# Fitting a minibinder to a Rhizopus CSN8/PSMD8/EIF3K domain

How can a small helical protein cover a surface where oily side chains, aromatic hydroxyls and charges sit close together? Shielding nonpolar groups from water is favorable, but burying a polar group without a partner has a cost, and every side chain must fit the space available.

That problem is posed here by a CSN8/PSMD8/EIF3K domain-containing protein from Rhizopus, of which the sequence below may be a single domain. All structures and binding effects are computed predictions and may be mistaken.

Target sequence: MKRWTGLEQKDTKETQFAKSLIHCIFVSENPIEYFKLYQQAPYYPYRLMMDQYHEKVRIRAIKTLRKAYLSVSLQWAKIWLGLEQEVEVVPMMNRLMQCVDRVDANLQVVHFIRSNNKKTNQA

Starting 93-residue binder: NRMEEIFDKADNAESYDEAQAALDEAKEFVKSLPLSEKRQKAAEEVFKEIAKFIKEPKEKGEEYSKEANRELRLLIIFAIIFFDELADDDDDD

Predicted complex (target, then binder):
């Protein structure tokens, strides 16, 4: 069942926000767009609801980064996780997934713990 | 279908009392979802804030109109979709 069918009845700025948010959560799973939409929320109840979903967005974002990369810059991770400061990245990643092996201070890069999934995929 | 009944009630509301009835049904629907205590408390706060879209115009003596209350109906509908999906994600993690 299409859970957002009721949102198709009118094409307004507020309807477009709700459609974009549903698309972002269920289709694209784009964390950068999610946090951008959070800043653009037209009414406070949307922010309250999105606050409850921030953690899931961040977990999915970290999973995506780990599947795609062995390491990522702190700057990119900050943007990807919707954080205000780079110093927040490592505590967030470890709190949510315990996934950081080390930080290279010279390159400002986070190295992920290698996954057993890579070993099984390459056997 | 319960969600669709609530959608219809919110969308067809012709008074603030009918909009409030739809909001009350949405609140009861979300209470029935398998959400954590933290998320149930958050839902209560969301519905309290949505209720202001009914309370404030009524206090100002504004007449109800579907056009003027489109955002209210959208918020009711979105809230039940959103919390229903949040409950599903907890189960499917």
């Amino acid at each position: 069942m299409k859970r957002w069918t009721g949102l198709e009845q009118k094409d307004t700025k507020e309807t477009q926000f709700a459609k974009s948010l549903i698309h972002c959560i269920f289709v694209s799973e784009n964390p950068i767009e999610y946090f951008k939409l959070y800043q653009q929320a037209p009414y406070y109840p949307y922010r309250l609801m999105m606050d409850q979903y921030h953690e899931k967005v961040r977990i999915r974002a970290i999973k995506t980064l780990r599947k795609a990369y062995l390491s990522v810059s702190l700057q990119w991770a900050k943007i990807w996780l919707g954080l205000e400061q780079e110093v927040e990245v490592v505590p967030m990643m470890n709190r949510l997934m315990q996934c950081v092996d080390r930080v290279d201070a010279n390159l400002q890069v986070v190295h992920f713990i290698r996954s057993n999934n890579k070993k099984t995929n390459q056997a | 279908n319960r969600m669709e009944e609530i959608f219809d009630k919110a969308d067809n509301a012709e008074s603030y009392d009918e909009a409030q009835a739809a909001l009350d049904e949405a609140k009861e629907f979300v209470k029935s979802l398998p959400l954590s205590e933290k998320r149930q408390k958050a839902a209560e706060e969301v519905f309290k804030e949505i209720a202001k879209f009914i309370k404030e115009p009524k206090e100002k003596g504004e007449e109800y109109s579907k056009e003027a209350n489109r955002e209210l109906r959208l918020l009711i509908i979105f809230a039940i979709i959103f919390f229903d999906e949040l409950a599903d994600d907890d189960d499917d993690d």

The binder meets the target mainly through helices 3 and 4. Each trial makes replacements in the binder and is compared with the baseline, the best design so far.

## Trial 1

Problem: What do D11L in helix 1 and F82L in helix 4 do to predicted binding?

Solution: It stays about the same, so the baseline stands. Leu11 reaches target Leu7, where the aspartate only grazed target Gln9. Phe82 lay against target Ile25, Met49 and Tyr53, but the smaller leucine keeps only Met49. Gains and losses may offset each other.

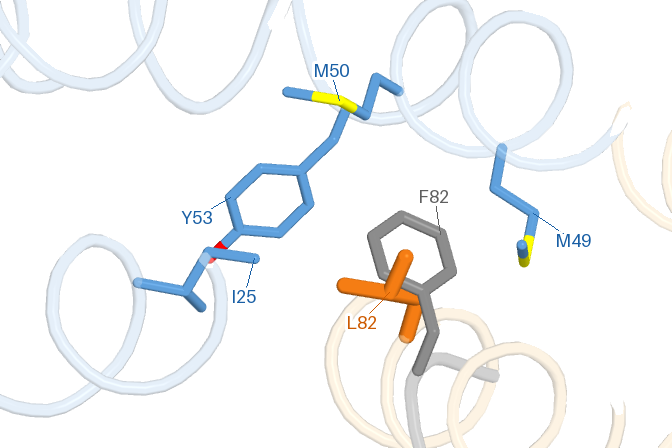
F82L is shown near target Ile25, Met49, Met50 and Tyr53, with the old side chain gray, the new one orange and target residues blue. In every panel, a dashed line is a polar contact in that particular model; the description keeps to bonds found in a majority of the models.

## Trial 2

Problem: How does the binder fare with E85W in helix 4 and D89K in the following loop?

Solution: Predicted affinity hardly moves, and neither replacement is kept. Trp85 retains the glutamate's contact with target Phe26 and adds Ile25 and Tyr53. Lys89 preserves a backbone hydrogen bond to target Lys56, but the charge reversal ends the salt bridge with Arg60, perhaps cancelling the added nonpolar contact.

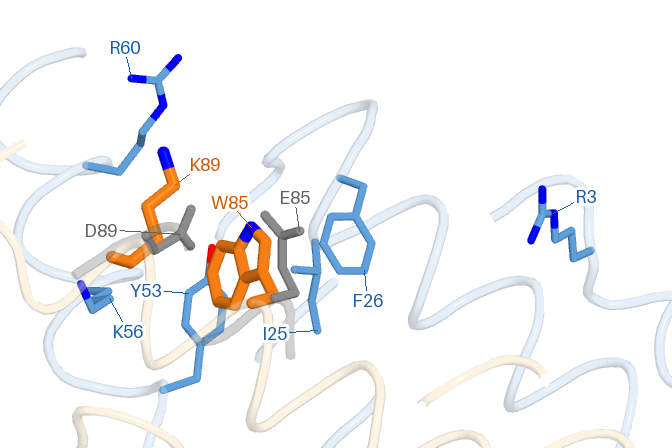
E85W and D89K are shown with target Ile25, Phe26, Tyr53, Lys56 and Arg60.

## Trial 3

Problem: What follows from shrinking side chains in helices 1 and 3 with F7S and I50V?

Solution: The predicted effect is neutral, leaving the baseline unchanged. Ser7 gives up only a glancing contact with target Arg3. Valine, a carbon smaller than isoleucine, still rests on target Pro45, which suggests that a modest nonpolar group suffices there.

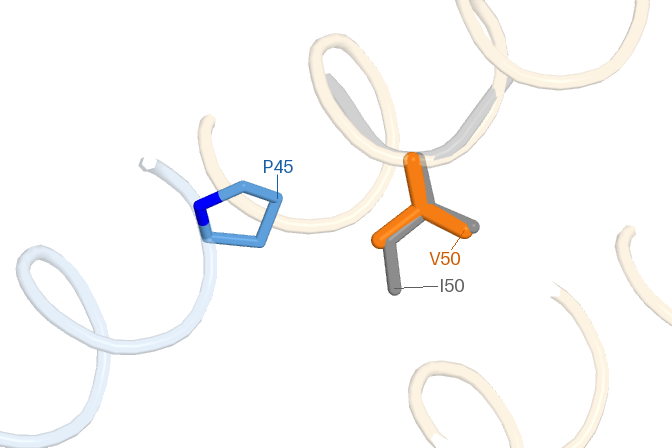
I50V is shown beside target Pro45.

## Trial 4

Problem: What happens when E4W and E49W put tryptophans into helices 1 and 3?

Solution: The predicted effect is negative, and the pair is dropped. Binder position 4 has no steady target contact in either form. Glu49 lay along target Tyr44 and Leu48, whereas Trp49 meets Tyr44 and Pro45. The rigid ring may suit this spot less than a flexible, charged chain, though an indirect effect of Trp4 remains possible.

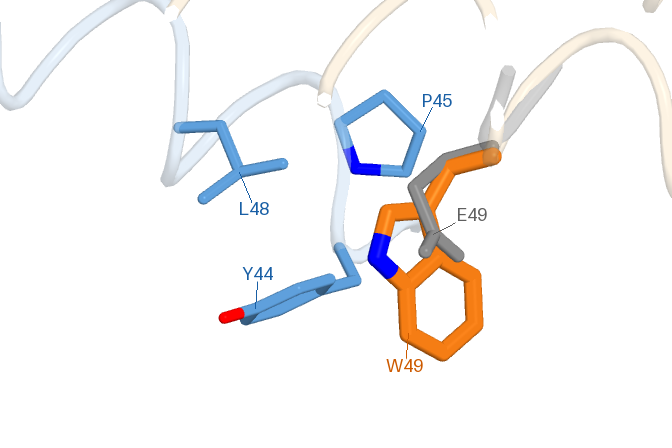
E49W is shown with target Tyr44, Pro45 and Leu48.

## Trial 5

Problem: How does the calculation treat E4T in helix 1 together with E85D in helix 4?

Solution: The pair is favored and becomes the baseline. Glu85 simply leaned on target Phe26. Asp85 keeps that contact, hydrogen-bonds to target Tyr53, and makes both a salt bridge and a backbone hydrogen bond with Lys56. The shorter side chain plausibly places the same charge more usefully. Thr4 stays away from the target, so Asp85 is the likelier cause, but it is not tested alone.

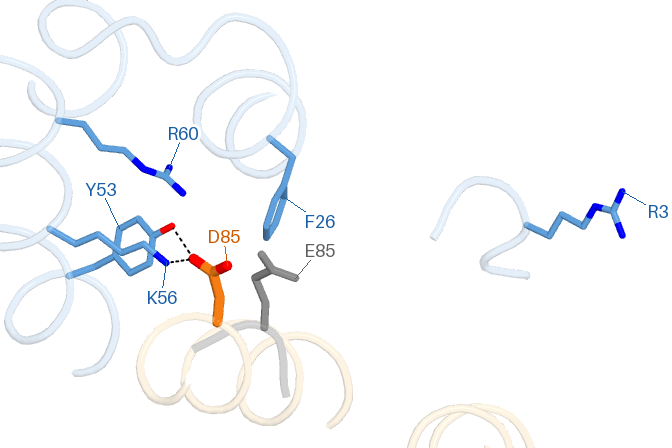
E85D is shown among target Phe26, Tyr53, Lys56 and Arg60.

## Trial 6

Problem: What comes of placing isoleucines in helices 3 and 4 through E49I and L74I?

Solution: Predicted affinity falls sharply, so the baseline holds. Like Trp49 before it, Ile49 trades target Leu48 for Pro45 while keeping Tyr44. Position 74 shifts from target Leu7 to Thr15, and binder Ile50 loses target Pro45. Branching close to the backbone may disturb how the helices sit, but these contacts do not single out either replacement.

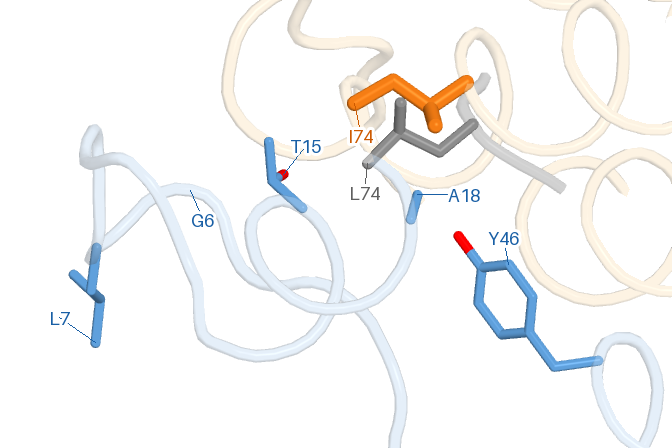
L74I is shown with target Leu7, Thr15, Ala18 and Tyr46.

## Trial 7

Problem: What is the combined effect of F53M in helix 3 with F78D and A79V in helix 4?

Solution: The calculation finds little difference, and none is retained. Met53 preserves the phenylalanine's contacts with target Tyr43 and Pro45. Phe78 touched target Trp4, Ala18, Leu21, Ile22, Tyr46 and Met49; Asp78 keeps only Ile22 and Tyr46, but hydrogen-bonds to the latter. Val79 rests on target Met49, which alanine scarcely reached. These additions may compensate for putting a charge in an oily patch.

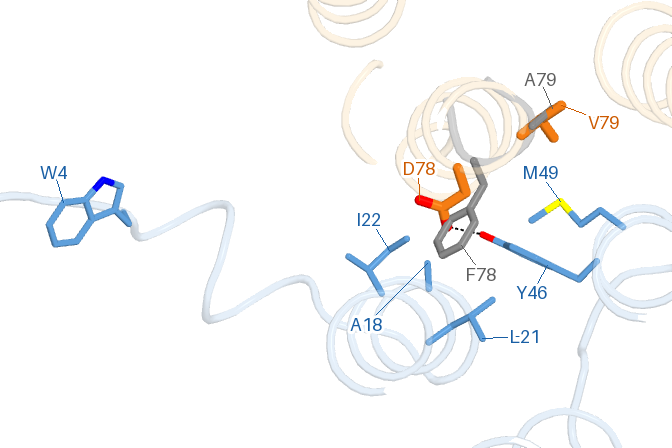
F78D and A79V are shown with target Trp4, Ala18, Leu21, Ile22, Tyr46 and Met49.

## Trial 8

Problem: Does predicted binding respond to F7L in helix 1, L86V in helix 4 and D89K in the loop?

Solution: It is essentially unchanged, as is the baseline. Leu7 of the binder touches target Trp4, just as phenylalanine did. Val86 keeps target Tyr53 but loses Gln52, and Lys89 forfeits the aspartate's salt bridge with target Lys56. That bridge appears dispensable, possibly because binder Asp85 also serves this region.

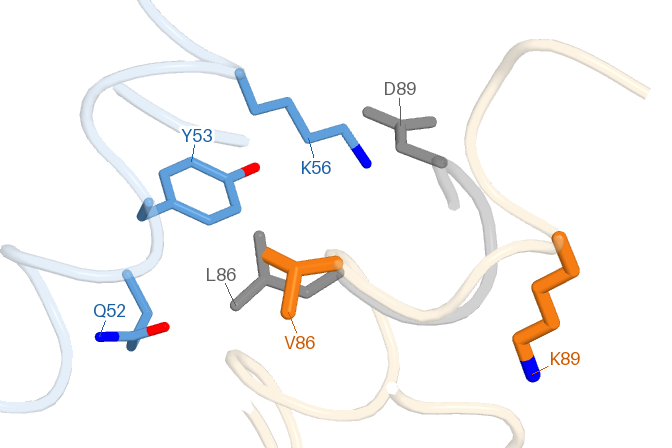
L86V and D89K are shown near target Gln52, Tyr53 and Lys56.

## Trial 9

Problem: What results from adjacent leucines in helix 4, introduced by I81L and F82L?

Solution: This design is a better predicted binder and takes over as the baseline. Ile81 touched target Met1, Trp4 and Phe26, while Leu81 keeps only Trp4. Leu82 retains target Met49 and Tyr53 but releases Leu21, Ile25 and Met50. Lost contacts do not explain a gain, although leucine's preference for helices might contribute. F82L also appears in the neutral trial 1, so any benefit may depend on its surroundings.

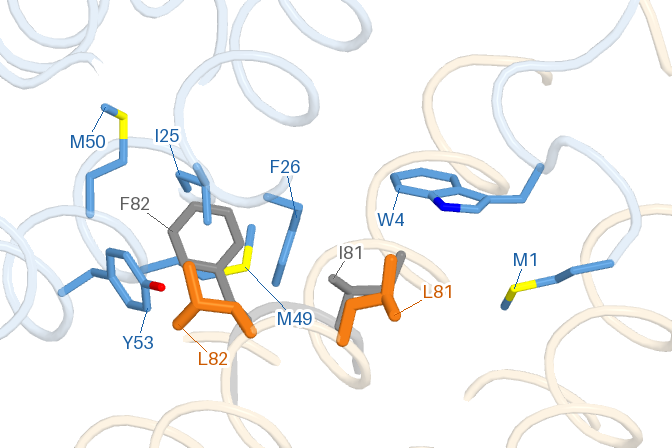
I81L and F82L are shown with target Met1, Trp4, Ile25, Phe26, Met49 and Tyr53.

## Trial 10

Problem: How do the aromatic replacements A79F and L82Y in helix 4 perform?

Solution: The pair is strongly disfavored by the calculation and is discarded. No reliable bound arrangement emerges, so the new contacts are unknown. Ala79 had only brushed target Met49, and Leu82 lay against Met49 and Tyr53. Two rings might crowd that area. Since earlier baselines accommodate Phe82, a ring at 82 alone is an insufficient explanation.

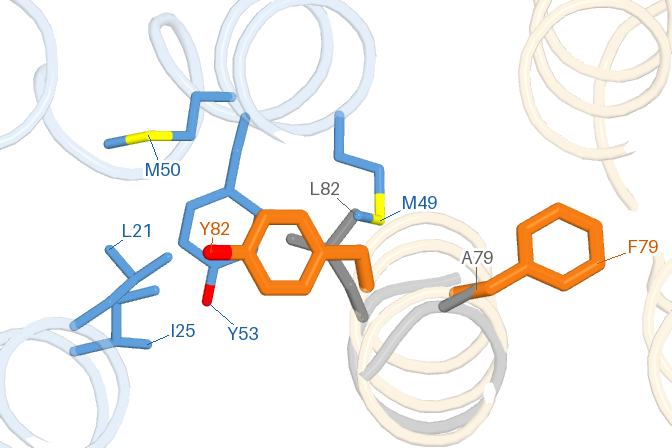
A79F and L82Y are shown with target Leu21, Ile25, Met49, Met50 and Tyr53.

## Trial 11

Problem: Where do E45S in helix 3 and L75W in helix 4 take the design?

Solution: They make it a much poorer predicted binder, and the baseline remains. Ser45 has less contact with target Leu48 than the glutamate had. Trp75 adds target Tyr43 and Met49 to the leucine's Pro45 and Tyr46, while binder Phe53 loses Tyr43. The bulky ring may displace its neighbor, though the serine could also contribute.

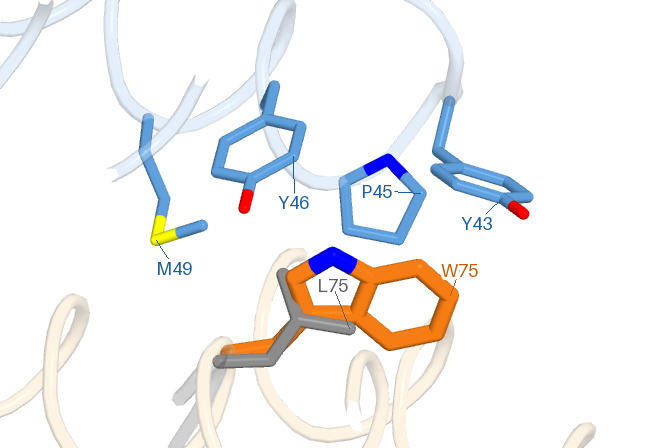
L75W is shown against target Tyr43, Pro45, Tyr46 and Met49.

## Trial 12

Problem: What do E71I and L81I, both in helix 4, change?

Solution: Predicted affinity stays level, so neither is adopted here. Ile71 keeps target Tyr43 but loses the glutamate's contact with Glu14 and hydrogen bond to Thr15. Removing an acid from beside another acid may repay that lost bond. Position 81 exchanges target Trp4 for Phe26, one aromatic partner for another.

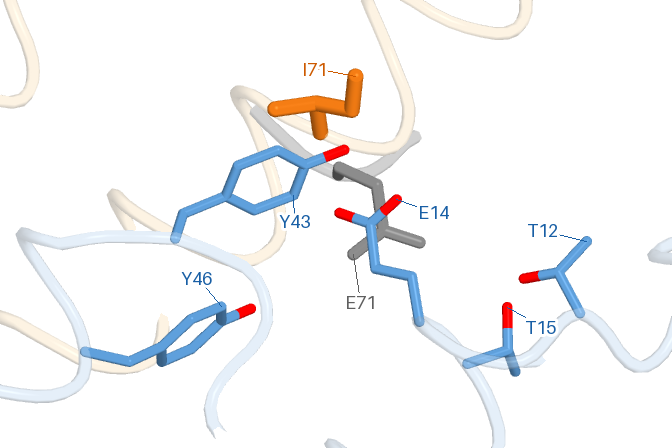
E71I is shown with target Thr12, Glu14, Thr15, Tyr43 and Tyr46.

## Trial 13

Problem: What if E71I comes with R73A and F78M in the same helix?

Solution: Predicted affinity rises, and all three enter the baseline. Ile71 again keeps only target Tyr43, while position 73 has no steady target contact before or after. Met78 retains the phenylalanine's contacts with target Leu21, Ile22, Tyr46 and Met49, and swaps Ile25 for Ala18. A flexible nonpolar chain may follow this surface better than a flat ring, but no variant isolates its contribution.

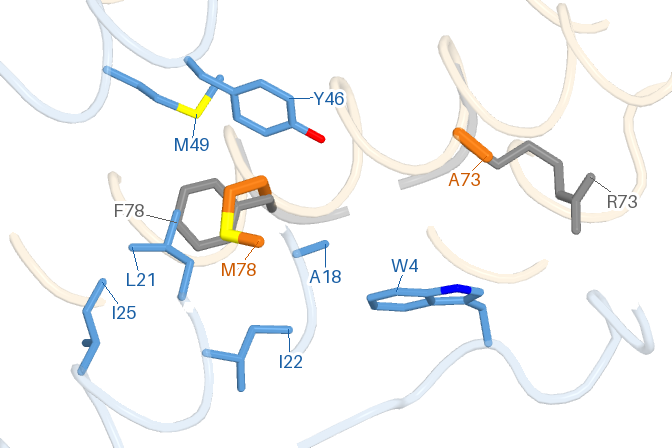
F78M and R73A are shown with target Ala18, Leu21, Ile22, Ile25, Tyr46 and Met49.

## Trial 14

Problem: How does helix 4 take to R70Y and L74D?

Solution: The predicted effect is negligible, and the baseline carries on. Arg70 hydrogen-bonded to target Gln9 and touched Thr12, whereas Tyr70 only skims Arg3 and Lys10. Asp74 keeps the leucine's contact with target Ala18, loses Glu14 and forms a salt bridge with Arg3. The new charge pairing may balance the lost hydrogen bond.

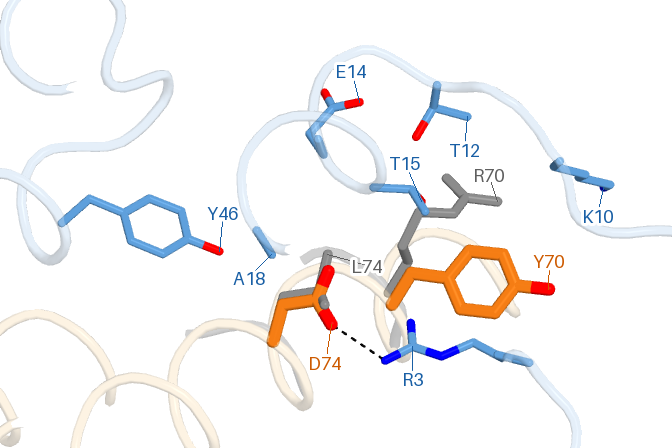
R70Y and L74D are shown with target Arg3, Lys10, Thr12, Glu14 and Ala18.

## Trial 15

Problem: What is the result of R39K in helix 3 with L75Q and L86G in helix 4?

Solution: The design is a comparable predicted binder and does not displace the baseline. Lys39 exchanges the arginine's salt bridge with target Glu55 for a hydrogen bond to Gln52. Gly86 largely abandons the leucine's contacts with target Gln52, Tyr53 and Lys56. Gln75 still lies against target Pro45 and Tyr46, hinting, alongside trial 11, that size matters more than polarity there.

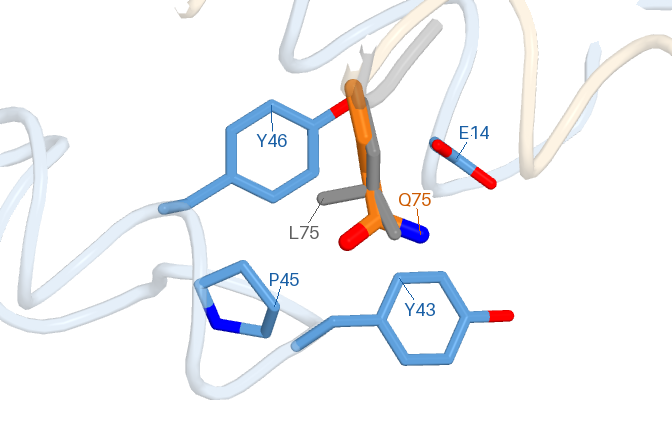
L75Q is shown with target Glu14, Tyr43, Pro45 and Tyr46.

## Trial 16

Problem: How do E45V in helix 3 and I71D in helix 4 compare with the baseline?

Solution: The calculation rates them about equal to it, and they are not kept. Position 45 only grazes target Leu48 either way. Asp71 retains the isoleucine's contact with target Tyr43 and adds a hydrogen bond to it, but also approaches Glu14. Like-charge repulsion may offset that bond.

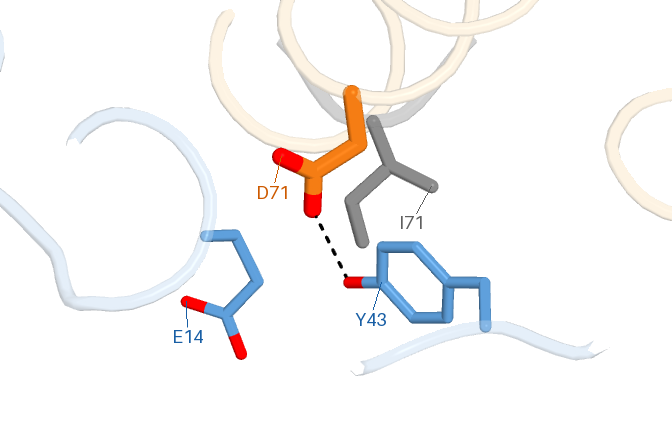
I71D is shown beside target Glu14 and Tyr43.

## The resulting design

The best design is that of trial 13, carrying E4T, E71I, R73A, F78M, I81L, F82L and E85D. It is a far better predicted binder than the start, and its interface is modelled with confidence.

Final sequence: NRMTEIFDKADNAESYDEAQAALDEAKEFVKSLPLSEKRQKAAEEVFKEIAKFIKEPKEKGEEYSKEANRILALLIIMAILLFDDLADDDDDD

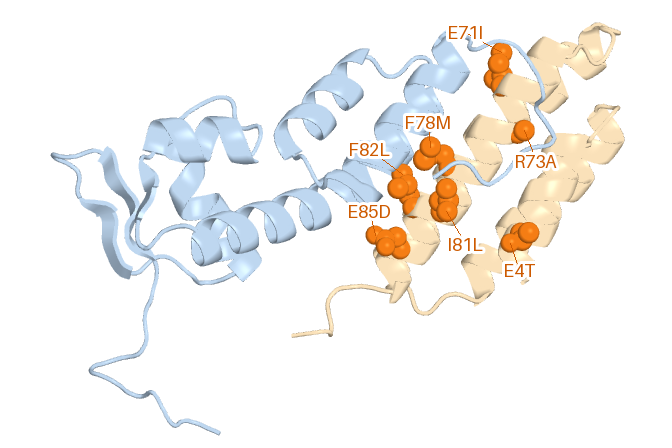
The final complex is shown with the target pale blue, the binder pale orange and side chains that differ from the start as orange spheres.

## What this target wants

The predictions favor medium-sized nonpolar side chains along binder helix 4: Leu75 against target Pro45 and Tyr46, Met78 among Ala18, Leu21, Ile22, Tyr46 and Met49, and Leu82 against Met49 and Tyr53, with Leu81 alongside. From helix 3, binder Val46, Ile50 and Phe53 cover target Tyr43, Pro45, Leu48 and Met49.

The favored polar anchor is a short acid, binder Asp85, which in the final model pairs with target Tyr53, Lys56 and Arg60. Binder positions 70, 71, 86 and 89 appear more forgiving.

The calculations argue for keeping binder Glu49 and avoiding Trp75, Ile49 with Ile74, and Phe79 with Tyr82. Every replacement is tested in combination, so individual assignments remain inferences. Overall, the predictions favor side chains that fit and charges that find partners over added bulk.